# Designing a nanobody against the UPF0250 protein COB30_24000

The starting design is a 126-residue nanobody with no well-defined modelled position on its target, the UPF0250 protein COB30_24000 from an Ectothiorhodospiraceae bacterium. Every structure and outcome here is computed, not measured in a lab.

Target sequence: MSTDDTDNNGKNNGINNGNNGDRATNRNHSDDLESVIKYPCEFPVKAMGKNDAQLEAAVLDIIHRHAPGLKEGAIKTRPSSNGKYLSITITITAQNRAQLDAIYQELTDCERVLMAL

Starting nanobody: QVQLQESGGGLVQAGGSLRLSCAASGSISSIDYMGWYRQAPGKEREFVAGIKSRRGTNYADSVKGRFTISRDNAKNTVYLQMNSLKPEDTAVYYCAVLRVEEDEEDGDYYFAGDYWGQGTQVTVSS

Predicted starting complex, target first:
């Protein structure tokens, strides 16, 4: 029997930073690498926190204010195996770097968001 | 898998300062969030301060301007500098870490676990 970790839930490849595919994984120079991203692009914004409706409402409010008009199926949620935490992925059509920076700044400032990726 | 040890608590007069430390050991290569929480007698555990990997810090309103969280990645240690302490800050302070890992089968990220220390008592006398 494998481990009782059950939060692996299938074929989600969105962590690869979306359509542009040119992103490197060097965290020390993320600003420099993001300057080569071609906009507009599909960008999966992931926010994670405790699993409650207030987390979902807060994240959706932040995203909608900066990137209205989400496509069908843009929002995915994934609870942790014990149900305690929730991962919310919202794929947006990012228009420019300032839009992404604003989204992530608000996610960072949100107490309900424990992690933004 | 992750073990946390808090230190630096104690008894201090109102207006004083303390610096808490939380050292993480074990399977620590994936730690992306470290934070401090506190629990006063008869109350629920509450958020105090958190440090997110590359995205900065966050504070409960009650401690903004007085407390500062910082992280020494070489030591896998997070610190909470507590200044201008008030009797209302009296509590057991807990360190917490959240580990995020990539699912090998689908490539998505998930919380691999939350880990908590035993706590360190902070008592602020008036």
């Amino acid at each position: 029997m494998s481990t009782d970790d059950t939060d692996n839930n299938g074929k989600n490849n969105g962590i690869n930073n979306g359509n542009n595919g040119d992103r490197a994984t060097n965290r020390n120079h993320s600003d420099d690498l993001e300057s080569v991203i071609k906009y507009p692009c599909e960008f999966p914004v992931k926010a994670m926190g405790k699993n409650d409706a207030q987390l979902e409402a807060a994240v959706l409010d932040i995203i909608h204010r900066h990137a209205p008009g989400l496509k069908e199926g843009a929002i995915k949620t994934r609870p942790s195996s014990n149900g305690k935490y929730l991962s919310i992925t919202i794929t947006i059509t990012a228009q420019n770097r300032a839009q992404l920076d604003a989204i992530y700044q608000e996610l960072t400032d949100c107490e309900r968001v424990l992690m933004a990726l | 898998q992750v073990q946390l040890q808090e230190s630096g608590g104690g008894l201090v007069q109102a207006g004083g300062s303390l610096r808490l430390s939380c050292a993480a050991s074990g399977s620590i290569s994936s730690i992306d969030y470290m934070g401090w929480y506190r629990q006063a007698p008869g109350k629920e555990r509450e958020f105090v301060a958190g440090i997110k990997s590359r995205r900065g810090t966050n504070y409960a309103d009650s401690v903004k301007g007085r407390f500062t969280i910082s992280r020494d990645n070489a030591k896998n240690t997070v610190y909470l500098q507590m200044n201008s302490l008030k009797p209302e800050d009296t509590a057991v302070y807990y360190c917490a870490v959240l580990r995020v890992e990539e699912d090998e089968e689908d490539g998505d990220y998930y919380f691999a676990g939350d880990y908590w220390g035993q706590g360190t008592q902070v008592t602020v006398s008036s």

Residues are numbered sequentially along each chain, not by an antibody scheme. Each variant is made from, and compared with, the parent: the best design so far.

## The CDR3 and CDR2 loops

Is the Y109P variant, in CDR3, worse at binding the target than the parent?

Prediction: No, it is about equivalent. Proline replaces an aromatic ring and restricts the backbone, but neither design settles into a reliable pose, so there are no contacts to compare. The starting design remains the parent.

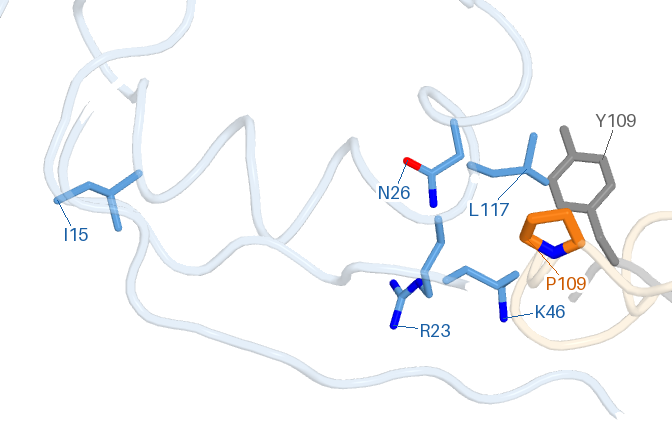
Y109P near target K46 and L117, with the old side chain gray, the new one orange and target residues blue. Throughout, dashed lines are the polar contacts of just the one model drawn; the discussion ignores those that don't recur across predictions.

True or false: compared with the parent, K52Y in CDR2 changes binding very little.

Prediction: False; binding improves greatly. The nanobody now has a defined pose, in which Y52 rests against target M115 and L117 and hydrogen-bonds to the backbone of target A116. Tyrosine plausibly suits this C-terminal strand because it offers both a broad ring for nonpolar side chains and a polar tip for the backbone. K52Y is carried forward.

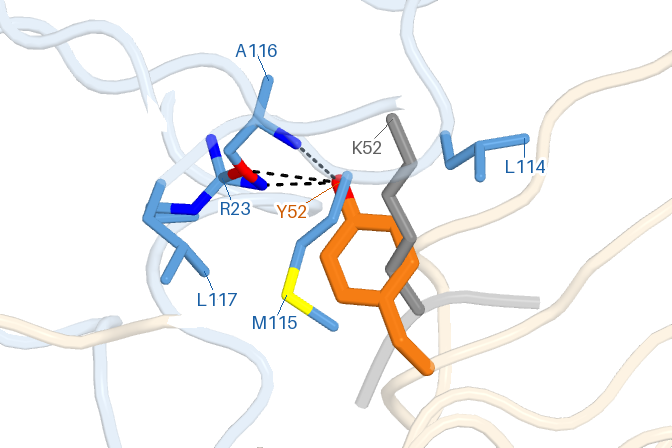
K52Y beside target M115, A116 and L117, with the old binder laid onto the new pose.

True or false: L98F in CDR3 would cost the binder some of its binding.

Prediction: True, and the loss is large. The parent's L98 lies against target Y85, whereas the variant has no dependable pose. The rigid phenyl ring may be too bulky for this spot. L98 stays.

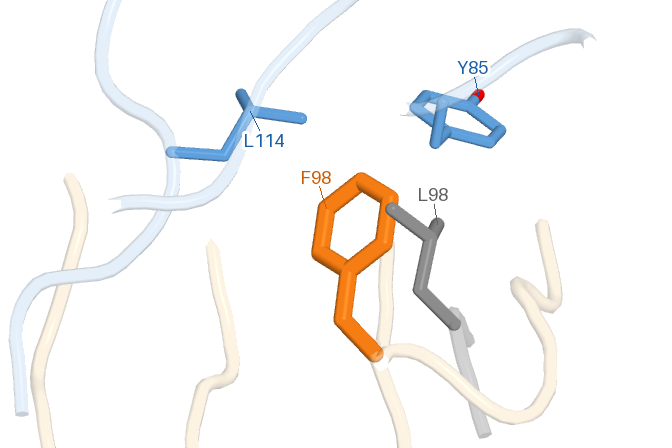
L98F near target Y85 and L114.

Is S53G in CDR2 likely to be harmful to binding?

Prediction: No, likely beneficial. The pose shifts, but neither serine nor glycine keeps a lasting contact with the target, so contacts do not explain the gain. Glycine may let the loop bend more comfortably beside binder Y52. S53G joins K52Y in the parent.

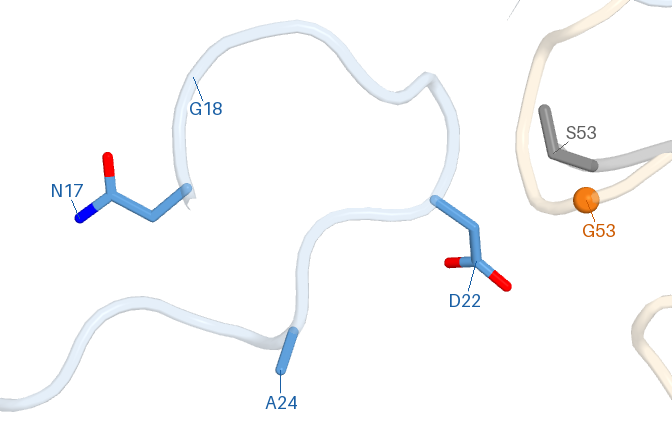
S53G with target N17, G18, D22 and A24.

## CDR1 and its neighboring loops

Does the Y33V variant, in CDR1, bind worse than the parent?

Prediction: No, it binds about as well. Y33 touches target L114 and M115, while the smaller valine reaches only M115. The pose moves and binder N58 gains a hydrogen bond to the backbone of target E111, which may offset the lost packing. The parent keeps Y33.

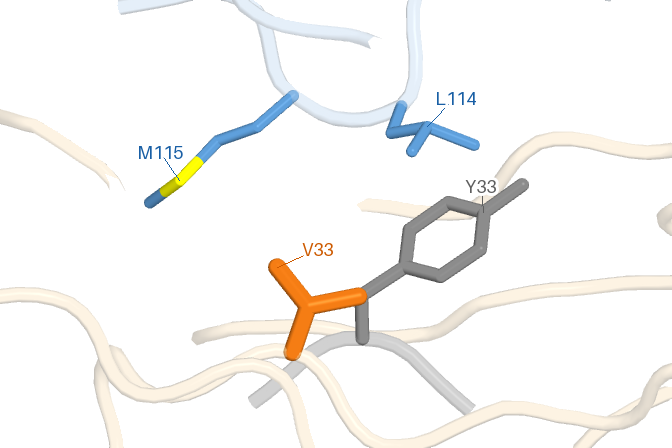
Y33V beside target L114 and M115.

True or false: Y52K/A112V, in CDR2 and CDR3, makes little difference to binding.

Prediction: False; binding deteriorates sharply. Y52 had engaged target M115 and the A116 backbone. In a shifted pose, K52 instead hydrogen-bonds to the backbone of target T108, C110 and V113 and lies against T108, V113 and L114. Binder A112 only grazed target S81, and V112 has no stable partner.

Elsewhere, binder R55 gains packing with target Y104 and A116, and binder V100 with target M48. However, binder F47 leaves target L114, and binder N58 and D61 lose their hydrogen bonds to target V113 and E111. New contacts need not mean a better design. Losing the tyrosine is a likely cause, given the K52Y result, but A112V may contribute. Neither edit is kept.

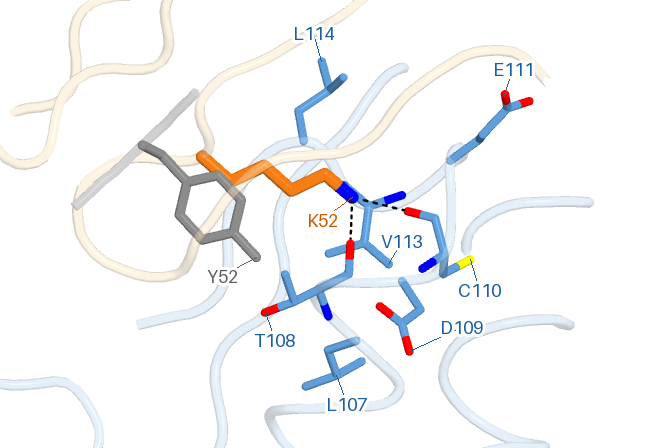
Y52K near target T108, C110, V113 and L114, with the old binder laid onto the new pose.

## Along CDR3

True or false: Y110G would weaken binding.

Prediction: False; binding is retained. Y110 lies against target R78, whereas glycine only brushes target M48 and S87. As the pose adjusts, the backbone of binder Y109 gains a hydrogen bond to target K46, perhaps compensating for the missing ring. The parent is unchanged.

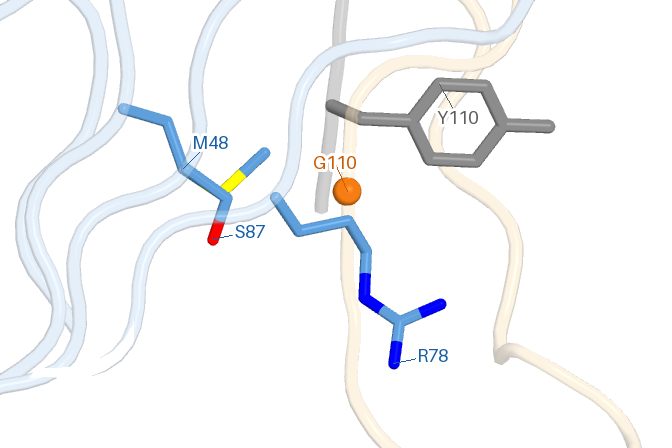
Y110G with target M48, R78 and S87.

Is L98I likely to harm binding?

Prediction: No, likely neutral. The pose shifts, but isoleucine packs against target Y85 as leucine does. Together with L98F, this suggests that the site accepts a leucine-sized aliphatic group more readily than a larger ring. L98 stays.

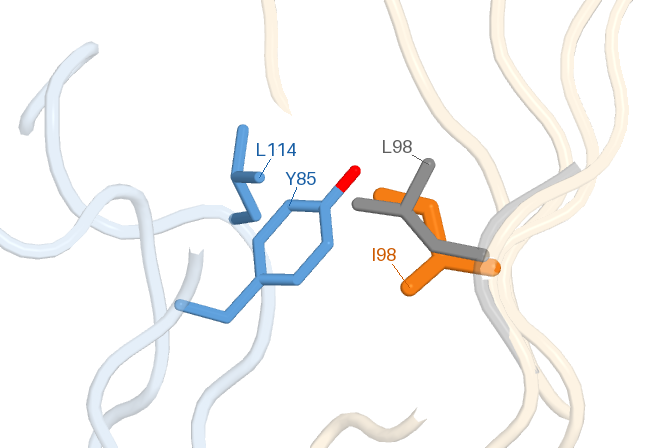
L98I near target Y85 and L114.

Is the E105T variant a poorer binder than the parent?

Prediction: No, it is comparable. Neither residue holds a consistent contact with the target, so this negative charge seems dispensable, even though the pose moves. The edit is not kept.

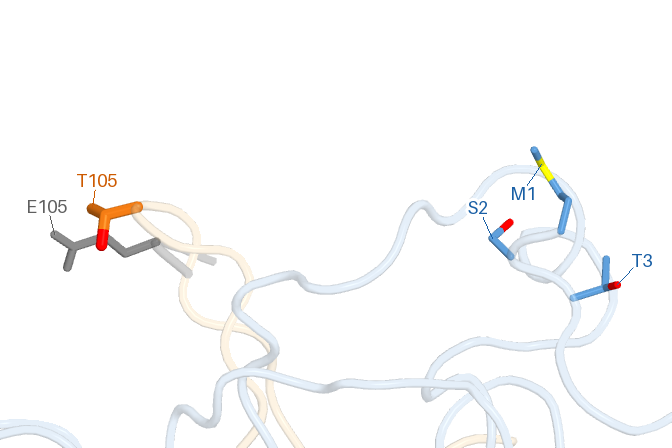
E105T with target M1, S2 and T3.

True or false: D106H leaves binding much as it is.

Prediction: True. D106 forms a salt bridge with target R78, while histidine finds no regular partner in the shifted pose. An exposed ion pair competes with water and can contribute little, which may be the case here. The parent keeps D106.

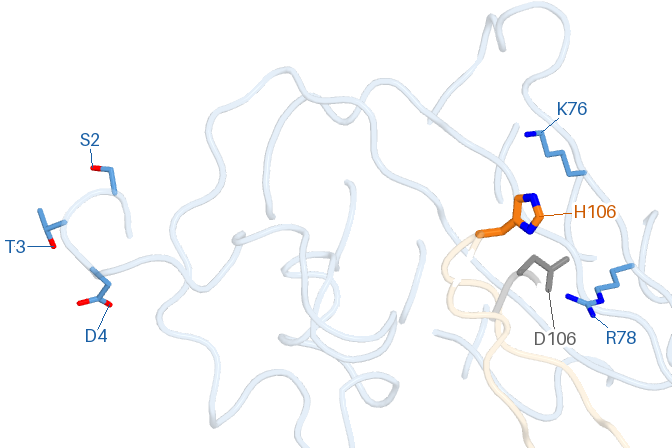
D106H near target K76 and R78.

True or false: E104F/Y109T would cost the nanobody some binding.

Prediction: False; binding holds about level. Position 104 has no persistent target contact with either side chain. T109 keeps the tyrosine's backbone hydrogen bond to target S87 and its packing with target L117. In a shifted pose, it adds a backbone hydrogen bond to target K46 and packing with target K46 and M48. These extra contacts bring the pair no clear advantage, and neither edit is kept.

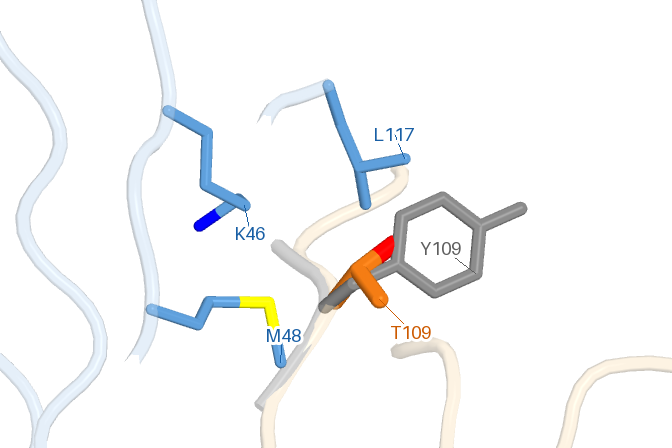
Y109T beside target K46, M48 and L117, with the old binder laid onto the new pose.

## Across the three loops

Is R54F in CDR2 likely to hurt binding?

Prediction: No, likely neutral. R54 rests on target D22 and forms a salt bridge with it, while phenylalanine merely skims target N20. This polar N-terminal stretch looks flexible from its sequence and may offer little anchorage. R54 stays.

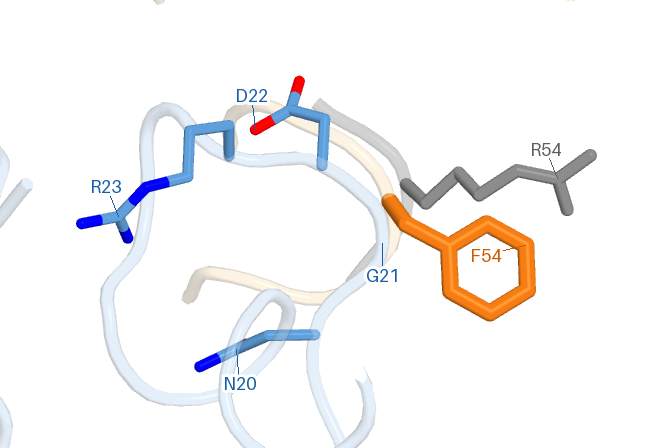
R54F near target N20 and D22.

Does the I31S/Y109P variant, in CDR1 and CDR3, bind worse than the parent?

Prediction: No, it binds better. Position 31 only grazes target M115, before and after. P109 preserves the backbone hydrogen bond to target S87 and the packing with target L117, and also nestles against target K46 and M48. Binder Y52 gains packing with target L117, and binder D108 a hydrogen bond to target T89.

Proline may hold CDR3 in a shape that suits these strands, but the credit belongs to the pair. Y109P was tried alone only on the starting design, where it made little difference, and T109 made similar contacts without a predicted gain. Both edits are carried forward.

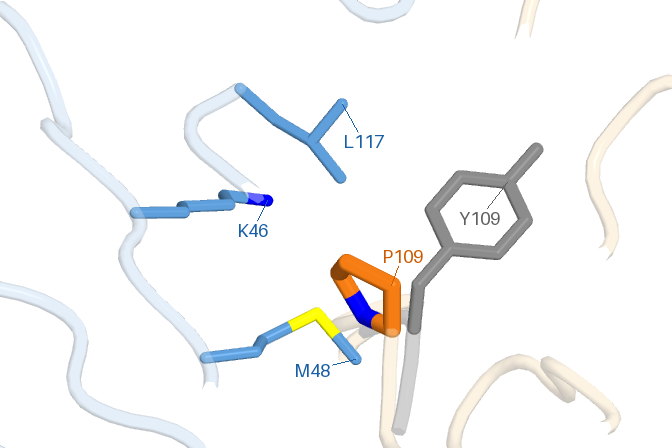
Y109P beside target K46, M48 and L117.

## CDR2 and CDR3 at the target surface

True or false: N58F in CDR2 has little effect on binding.

Prediction: False; binding falls steeply. N58 hydrogen-bonds to the backbone of target V113 and touches target L114. Phenylalanine packs against target T108, L114 and M115 but cannot make that bond. The pose shifts, and binder D108 loses its hydrogen bond to target T89. A small polar side chain probably helps align the interface in a way that extra nonpolar bulk cannot. N58 stays.

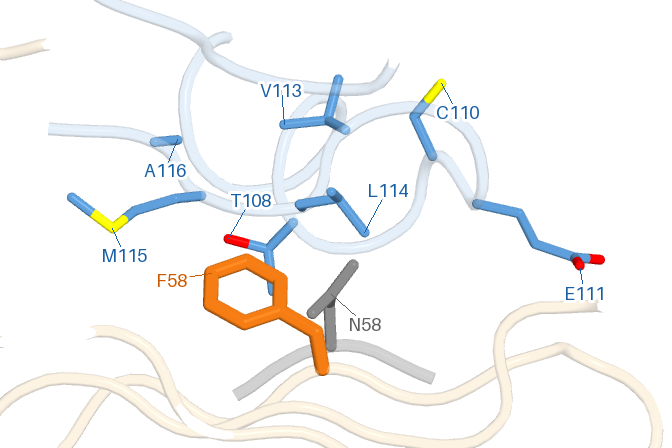
N58F near target T108, V113, L114 and M115.

True or false: G56N in CDR2 would give up some binding.

Prediction: False; binding is about the same. The pose moves, but neither residue engages the target consistently, and the loop seems to have room for asparagine. The parent keeps G56.

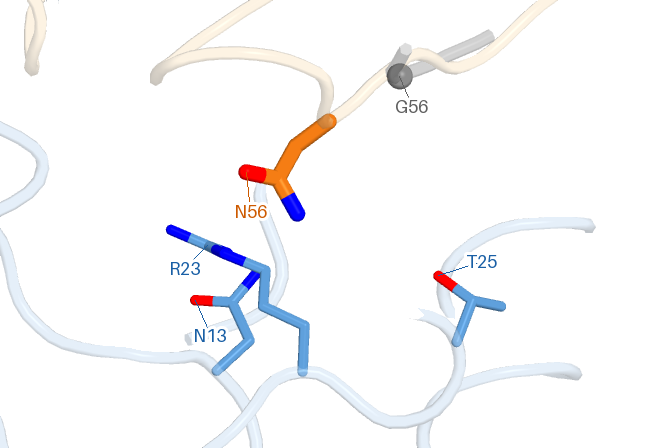
G56N with target N13, R23 and T25.

Is Y52F/P109G, in CDR2 and CDR3, likely to be harmful to binding?

Prediction: Yes, likely very harmful. The variant has no reliable pose. In the parent, Y52 engages target M115, L117 and the A116 backbone, while P109 engages target K46, M48, S87 and L117. Phenylalanine lacks the hydrogen-bonding hydroxyl, and glycine removes proline's ring and rigidity. Either change, or both, could be responsible, and neither is kept.

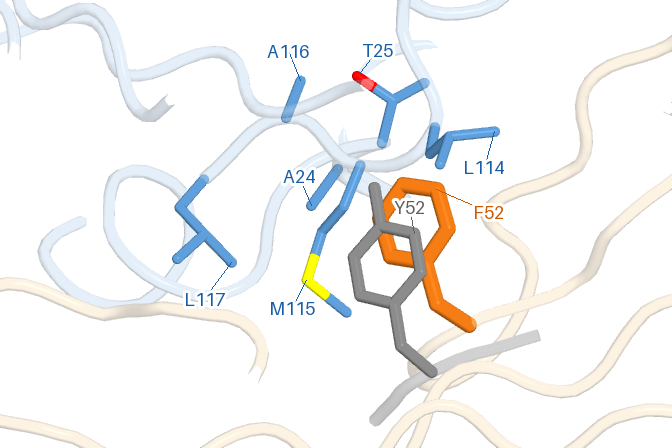
Y52F near target L114, M115, A116 and L117.

## The whole interface

The best design is I31S/K52Y/S53G/Y109P. It has a confidently modelled interface and is predicted to bind far better than the starting nanobody.

Final nanobody: QVQLQESGGGLVQAGGSLRLSCAASGSISSSDYMGWYRQAPGKEREFVAGIYGRRGTNYADSVKGRFTISRDNAKNTVYLQMNSLKPEDTAVYYCAVLRVEEDEEDGDPYFAGDYWGQGTQVTVSS

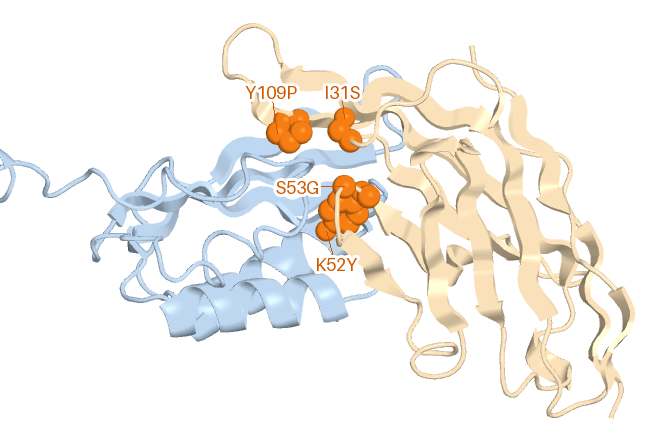
The final complex, with the target pale blue, the binder pale orange and side chains that differ from the start as orange spheres.

The predictions favor a binder that covers the target's nonpolar M48, Y85, L114, M115 and L117 while hydrogen-bonding to the backbone of its C-terminal strand. The best-supported binder choices are tyrosine at 52, asparagine at 58 and leucine or isoleucine at 98. They also favor glycine at 53, and proline at 109 together with serine at 31.

Binder F47, V100 and F111 add nonpolar packing, and D103, D106, D108 and D114 supply acidic partners for target K46, K76, R78 and K84. Of these, only D106 was edited, and it appears replaceable. Binder positions 33, 54, 56, 104, 105 and 110 also tolerate the substitutions tried. The predictions argue against phenylalanine at 58 or 98, a return to lysine at 52, and removing the Y52 hydroxyl and the P109 ring together.